The target is a helix-turn-helix protein from Actinocrispum wychmicini: MRWWPVSIEAIRWALNAAPIPRDRRDASSLAVVLVGLANHADPDGRNAFPSLARLAQYTRLSERSIRYALRELEKLDLIQGSDPDIVAAYVKRADRRPNGYDLAMHRHDCGQSG

The starting binder was a nanobody (VHH): QVQLVETGGGLVQAGGSLRLSCAASGNISNMFFLGWYRQAPGKQRELVAAILIGGRTGYADSVQGRFTISRDNAKNAVYLQMNSLTPEDTAVYFCNAIRLDASRGSGIYDYWGQGTQVTVSS

Folding the sequences together gives this model.
Amino acid sequence: MRWWPVSIEAIRWALNAAPIPRDRRDASSLAVVLVGLANHADPDGRNAFPSLARLAQYTRLSERSIRYALRELEKLDLIQGSDPDIVAAYVKRADRRPNGYDLAMHRHDCGQSG
Amino acid sequence: QVQLVETGGGLVQAGGSLRLSCAASGNISNMFFLGWYRQAPGKQRELVAAILIGGRTGYADSVQGRFTISRDNAKNAVYLQMNSLTPEDTAVYFCNAIRLDASRGSGIYDYWGQGTQVTVSS
Repeated sequence: MRWWPVSIEAIRWALNAAPIPRDRRDASSLAVVLVGLANHADPDGRNAFPSLARLAQYTRLSERSIRYALRELEKLDLIQGSDPDIVAAYVKRADRRPNGYDLAMHRHDCGQSG
Repeated sequence: QVQLVETGGGLVQAGGSLRLSCAASGNISNMFFLGWYRQAPGKQRELVAAILIGGRTGYADSVQGRFTISRDNAKNAVYLQMNSLTPEDTAVYFCNAIRLDASRGSGIYDYWGQGTQVTVSS
């Protein structure tokens, strides 16, 4: 029986702690896409594999804008690709298999030190 | 701009029930997150119940089976039904809502009510 959504810690990190540079013109797009991914992550931030259409629904961005945001989040080392074998275990149809992402939730664990 | 106002708090004996209501001044049907937090004296604010976008709900272990979160989109309201109350449930209860909108400002809009006091006597 599940009582907390598995993503609640990831959502809190994405909202409050993820180090998105505030001076970027796309900062809000990066933030909302990261929060949308976090909704699908397990408690340690791994294996988020929402479809682009699902992210578009959450964020109100186009799928093209979401693809750009995902690439920029990878460049910032805030996400990385998940183990493809794990994503394949959840989505058997390869032609419908979304990309999976792991969130770099360890990034904020240094906030108190410095 | 959304304003949240909690009602339904008060004094109740242990074993009793209360229903908290949170009235929103705007549309809640598109919120990413709707939740109830509580804060007891000397403690940090804690999440007790939530509804996520897509309809998933979750509860803190301490309230599981006793509390139920629900919403009524037509009335722009969120509810917390609290049954089998104990003195440990005494706290100020806060309604919270989060909207995502990449077209404006920070893209993340976090709304809080002022809180309503719940006091459970033995």

The site was a largely hydrophobic helical surface formed by target I8, I11, L15, V32, V35 and Y58, with polar S28 and N39 and nearby loop residues. The nanobody met it with F32 in CDR1; L52, I53, R56 and Y59 in CDR2; L100, A102 and I108 in CDR3; and framework residues such as L47. Numbering is sequential along each chain and follows no antibody scheme.

All structures and binding effects here were computed, not measured. Each design was made from the best one so far, called the baseline, and compared with it.

## Design 1: L100W

L100W, in CDR3, was predicted to impair binding. The leucine had rested against target V32 and V35. Tryptophan kept V32 but left V35, reaching target S28, T59 and L61 and hydrogen bonding to the T59 backbone. The nanobody shifted, and binder F32 traded target I11 and N39 for V32. The large ring probably could not fit without disturbing its neighbours.

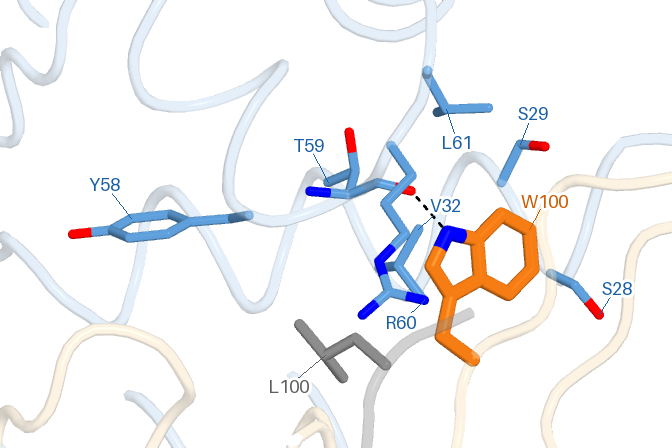
L100W near target S28, V32, T59 and L61, with the old side chain in gray, the new one in orange and target residues in blue. The close-ups each come from a single predicted structure, whose polar contacts are dashed; a bond that most other predictions lack is treated as absent in the text.

## Design 2: F32D+D101S+S106G

The prediction for F32D+D101S+S106G was impaired binding. In CDR1, F32 had covered target I11, V35 and N39, whereas aspartate found no lasting contact. In CDR3, S101 stayed peripheral and G106 gained a backbone hydrogen bond to target S28, but binder R104 came near the similarly charged target R25. Replacing an aromatic ring with a charge beside hydrophobic residues is a likely cause, though it was not isolated.

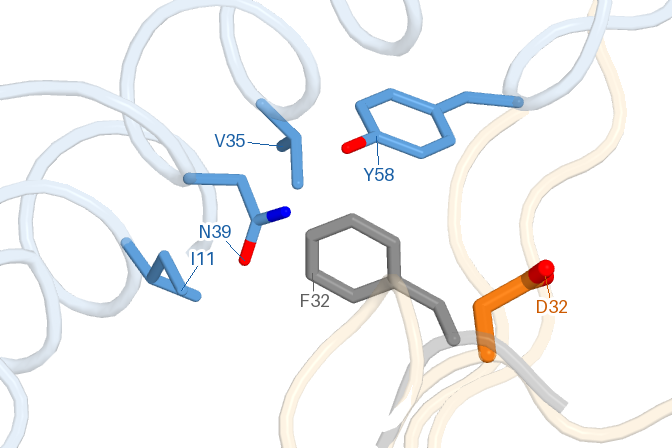
F32D beside target I11, V35 and N39.

## Design 3: Y59M

Y59M, in CDR2, left predicted binding about the same. Tyrosine had lain against target W3, with a hydrogen bond between their backbones. Methionine only grazed W3, and binder F32 lost contact with target I11. The W3 interaction apparently contributed little, and the baseline stayed as it was.

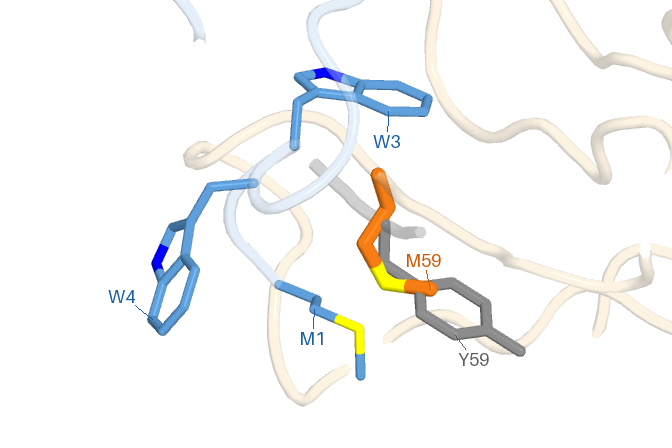
Y59M with target M1, W3 and W4.

## Design 4: L52Q+L100E+D101G

L52Q+L100E+D101G was predicted to impair binding severely. L52 in CDR2 had contacted target P5 and I11, and L100 in CDR3 had covered target V32 and V35, while D101 was marginal. The variant could not be placed reliably, so its contacts are unknown. Making one leucine polar and the other charged plausibly spoiled the hydrophobic match.

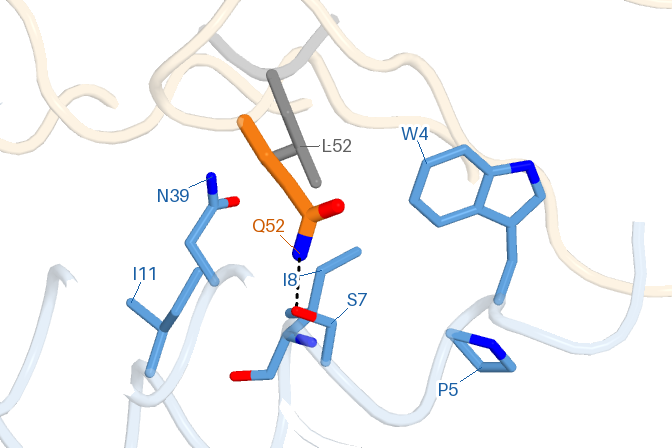
L52Q among target P5, I8, I11 and N39.

## Design 5: R56Q+L100Q+I108V

Predicted binding fell sharply with R56Q+L100Q+I108V. In the baseline, R56 in CDR2 hydrogen bonded to target N39, while L100 and I108 in CDR3 covered target L15, A31, V32 and V35. No dependable arrangement emerged for the variant. A polar glutamine and a shorter valine may have covered that nonpolar surface poorly, but the effects cannot be separated.

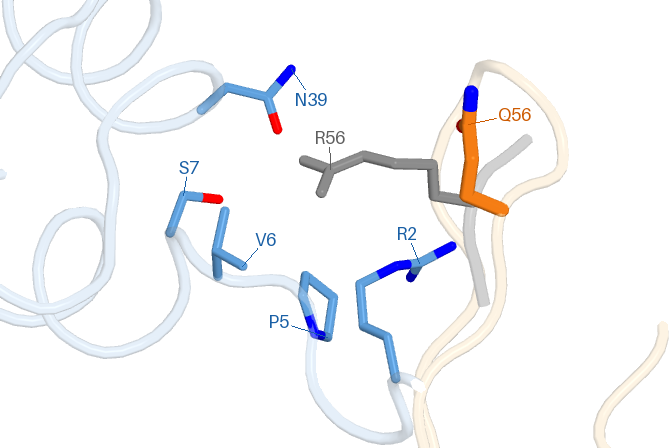
R56Q near target V6 and N39, with the variant laid onto the baseline's pose.

## Design 6: F33L+L100D+S106G

Together, F33L+L100D+S106G greatly impaired predicted binding, and the complex became uncertain. F33 in CDR1 had only brushed target I8, and S106 in CDR3 had skimmed target S28 and A31. Suspicion therefore falls on L100D, since burying a carboxylate against target V32 and V35 would strip it of water without supplying a partner.

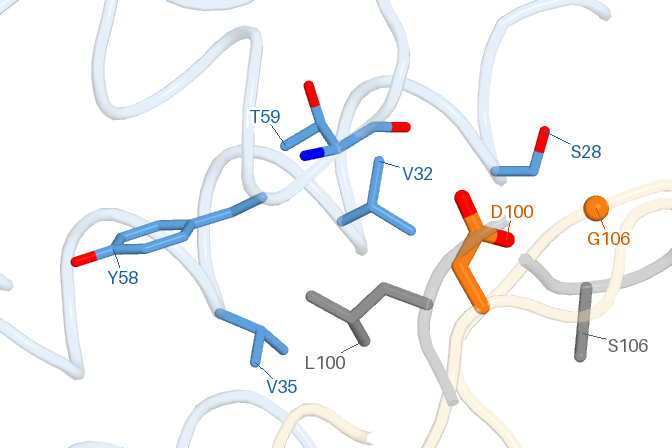
L100D and S106G near target S28, V32 and V35, superimposed on the baseline's pose.

## Design 7: Y59I

Y59I made no appreciable difference to predicted binding and was not kept. Isoleucine at this CDR2 position gave up the close contact and backbone hydrogen bond with target W3, sitting loosely beside W3 and W4. As with methionine, the result suggests that the tyrosine ring was dispensable.

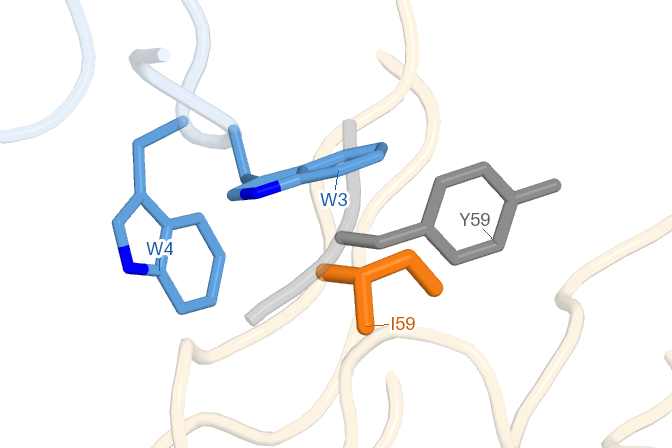
Y59I next to target W3 and W4.

## Design 8: G58A+D101S+S106A

G58A+D101S+S106A was predicted to impair binding. In CDR2, G58 had skirted target W3, W4 and P5, and alanine now reached target I8. In CDR3, A106 made a backbone hydrogen bond to target S28, while S101 stayed marginal. However, binder L47 lost target W4, and binder R56 lost a hydrogen bond to target N39. These mixed changes do not identify a cause.

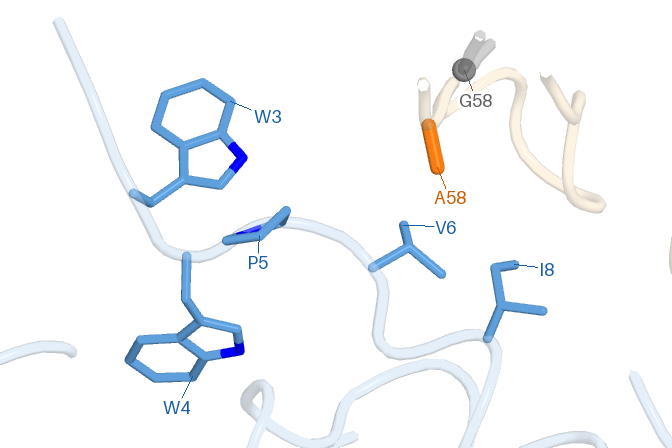
G58A with target W4, P5, V6 and I8.

## Design 9: F32L+F33I+L100M

A large loss in predicted binding followed F32L+F33I+L100M, with no trustworthy placement on the target. F32 in CDR1 and L100 in CDR3 had both leaned on target V35, while F33 lay near target I8. All the replacements were nonpolar, which suggests that this surface needs particular shapes as well as hydrophobicity.

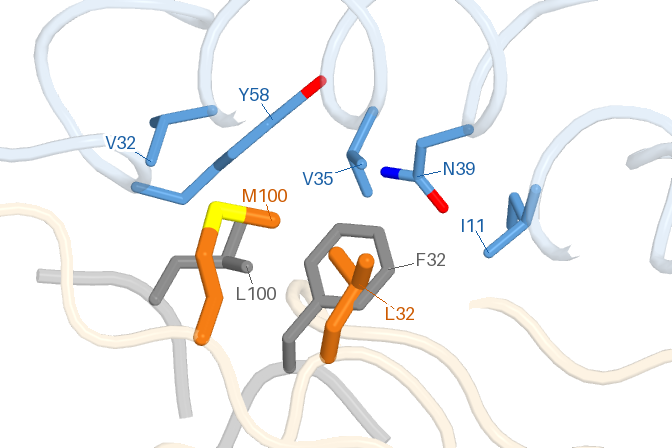
L100M and F32L beside target I11, V32, V35 and N39.

## Design 10: F32Y+F33Y+A102D

F32Y+F33Y+A102D strongly impaired predicted binding and left the nanobody's position unresolved. The tyrosines added hydroxyls to CDR1 rings that had faced target I8, I11 and V35. In CDR3, aspartate replaced an alanine that touched target L61 and bonded through its backbone to target S28. Any of these polar additions could have been costly to bury.

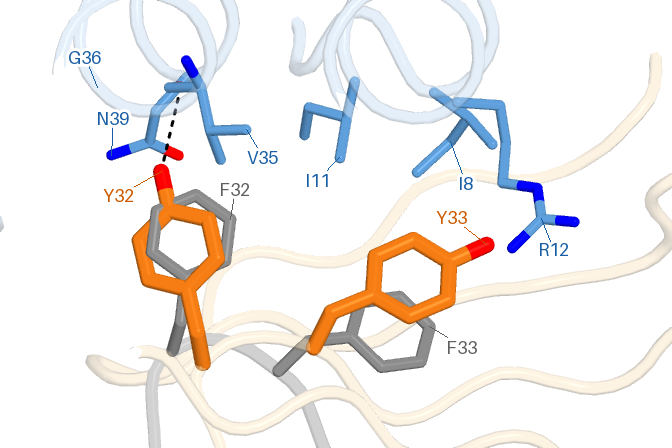
F32Y and F33Y near target I8, I11, V35 and N39.

## Design 11: R56F+Y59D+G105L

With R56F+Y59D+G105L, binding was predicted to be far weaker. The CDR2 substitutions removed the arginine that bonded to target N39 and put a charge where tyrosine had met target W3. In CDR3, leucine replaced a flexible glycine near target S28. The resulting complex was too uncertain to show which change mattered.

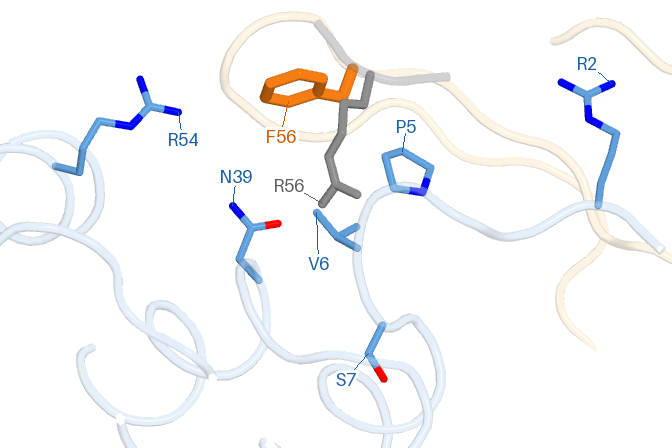
R56F among target R2, V6 and N39.

## Design 12: G107P

G107P alone was predicted to impair binding severely, and no reliable complex was obtained. This CDR3 glycine had made only glancing contact with target S28 and V32, so lost packing hardly explains the result. Proline restricts the backbone and lacks an amide hydrogen, and it may have prevented the loop from taking the shape the site required.

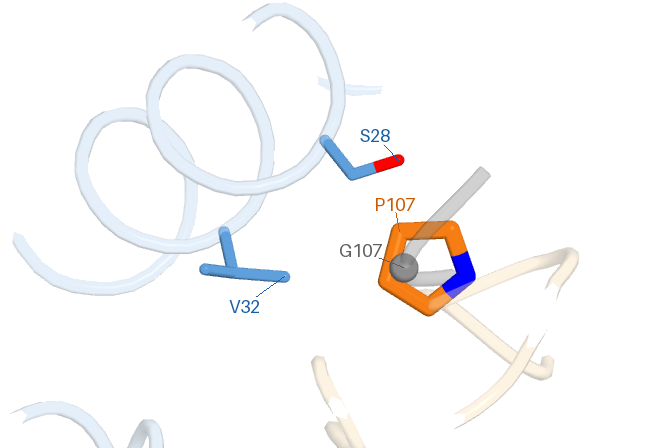
G107P beside target S28 and V32.

## Design 13: L52V+G58A+R104P

L52V+G58A+R104P was predicted to improve binding and became the baseline. In CDR2, position 52 moved from target P5 and I11 to V6, and A58 settled against target V6 and I8, where glycine had offered no side chain. In CDR3, P104 lightly met target R25 and S28, whereas arginine had had no stable partner.

Binder R56 gained a hydrogen bond to the target W4 backbone, and the backbones of binder S103 and S106 bonded to target S28, although binder L47 lost W4. A closer fit around target V6 may have helped. No single substitution can take the credit, and G58A had also been part of the unfavorable design 8.

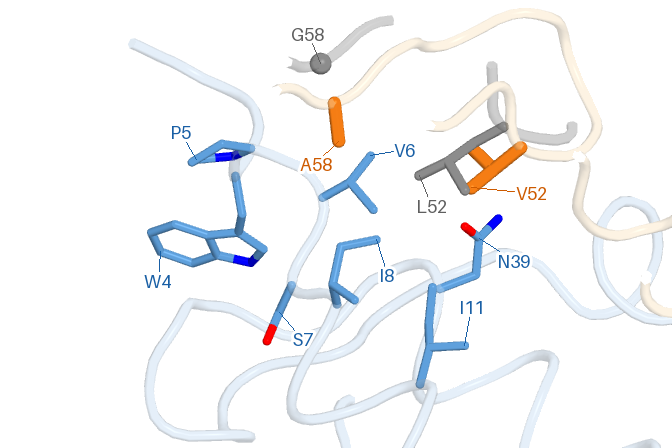
L52V and G58A with target P5, V6, I8 and I11.

## Design 14: L100I

Against the new baseline, L100I impaired predicted binding. Isoleucine kept target V32 but exchanged V35 for S28. Binder F32 and F33 gained hydrophobic contacts, yet F32 lost target N39, binder I108 lost target L15, and binder S103 lost its bond to target S28. Like tryptophan, isoleucine gave up V35, suggesting that leucine's shape suited this CDR3 position especially well.

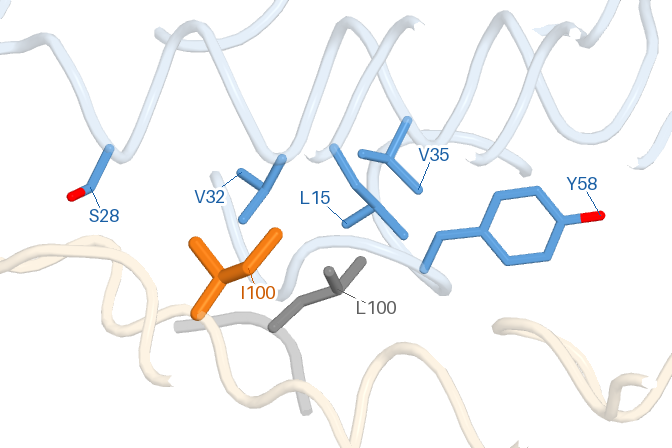
L100I near target S28, V32 and V35.

## Design 15: D101T+G105A+G107E

The CDR3 combination D101T+G105A+G107E was predicted to impair binding greatly. Glutamate lost the backbone hydrogen bond that G107 made to target S28 in this baseline, and binder S103 lost its bond there too. A105 drifted from S28, and T101 remained peripheral. New contacts elsewhere, including with target Y58 and R60, did not compensate. Alongside G107P, this hints that the loop needed glycine at 107, though the other substitutions may have contributed.

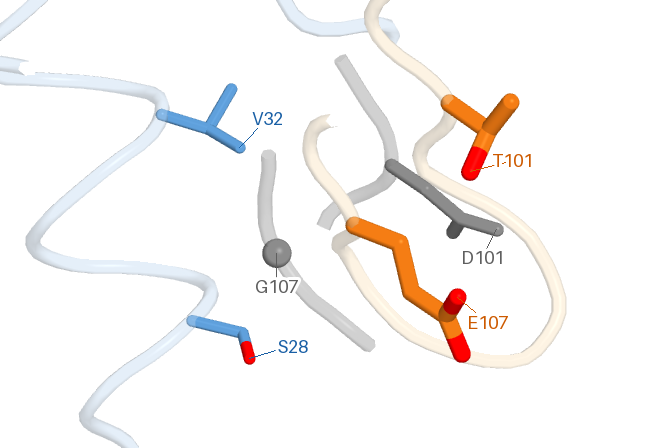
G107E and D101T beside target S28 and V32.

## Design 16: N30S+F33W+P104R

Predicted binding improved with N30S+F33W+P104R, and all three were carried forward. In CDR1, F33 had rested on target I8, and the larger tryptophan spanned both I8 and I11. S30, like asparagine, only brushed target R60, and the restored R104 in CDR3 had no persistent contact.

The backbone of binder A102 regained its hydrogen bond to target S28 as binder S103 and S106 lost theirs, and framework Y37 lost a bond to target R12. Broader hydrophobic coverage by W33 is a plausible explanation for the gain, but it was not tested alone.

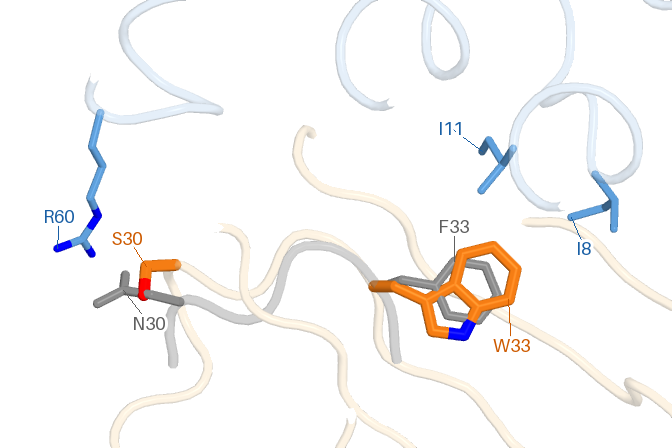
F33W and N30S with target I8, I11 and R60.

## Design 17: S30V+I53S+A102L

S30V+I53S+A102L brought a steep drop in predicted binding, with no credible bound arrangement. S30 in CDR1 had been peripheral, but I53 in CDR2 had leaned on target Y58, and A102 in CDR3 had nestled against target V32 and L61. Serine may have removed useful packing, leucine may have crowded a small space, or both.

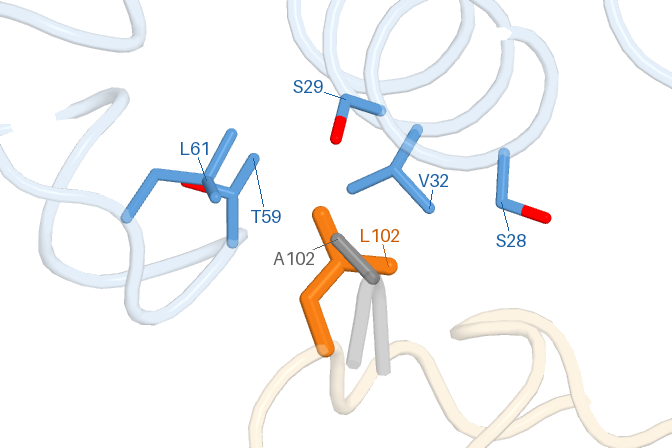
A102L among target S28, V32 and L61.

## Design 18: R56G

R56G, in CDR2, was predicted to improve binding and was kept. Arginine had lain against target V6 and hydrogen bonded to target N39 and the W4 backbone. Glycine only skimmed target R2 and V6, but the backbone of binder I53 now bonded to N39. Removing a long, charged side chain may have let the loop settle more favorably, although the contacts alone do not fully explain the gain.

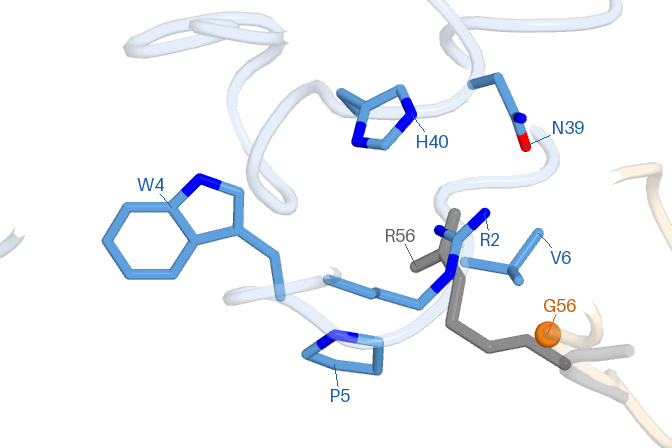
R56G near target R2, W4, V6 and N39.

## What this target wants

Design 18 was the best overall, with far better predicted binding than the start and a confidently modelled interface. It carried N30S+F33W+L52V+R56G+G58A, with position 104 back at its original arginine.

Its sequence: QVQLVETGGGLVQAGGSLRLSCAASGNISSMFWLGWYRQAPGKQRELVAAIVIGGGTAYADSVQGRFTISRDNAKNAVYLQMNSLTPEDTAVYFCNAIRLDASRGSGIYDYWGQGTQVTVSS

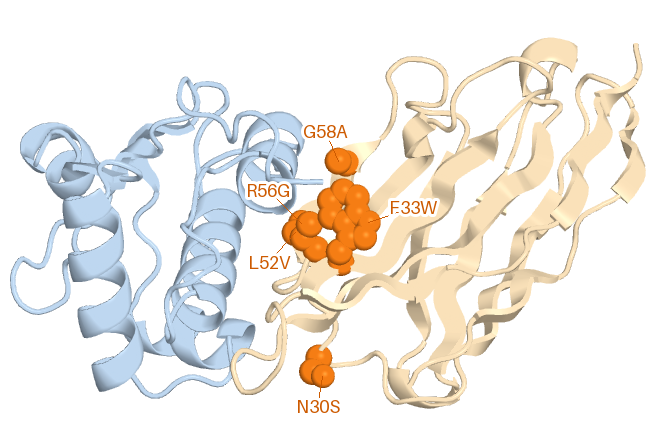
The whole final complex, with the target in pale blue, the binder in pale orange and side chains that differ from the start as orange spheres.

The predictions favor a closely fitted hydrophobic face. In CDR1, that means aromatic rings: F32 against target I11, V35 and N39, and W33 across target I8 and I11. In CDR3, it means leucine at 100 against target V32 and V35, a small A102 beside target L61, and I98 and I108 on target L15. In CDR2, they favor compact V52 and A58 around target V6, I53 against target Y58, and glycine over arginine at 56. The binder's backbone supplies the hydrogen bonds to target S28 and N39, while binder position 59 tolerated other nonpolar residues.

Single substitutions support L100, G56 and G107 most directly, and the other preferences rest on combined changes or modelled contacts. On that evidence, the predictions favor avoiding charged or polar side chains at binder positions 32 and 100, extra bulk or charge at 102, a larger or differently branched residue at 100, and the loss of glycine at 107.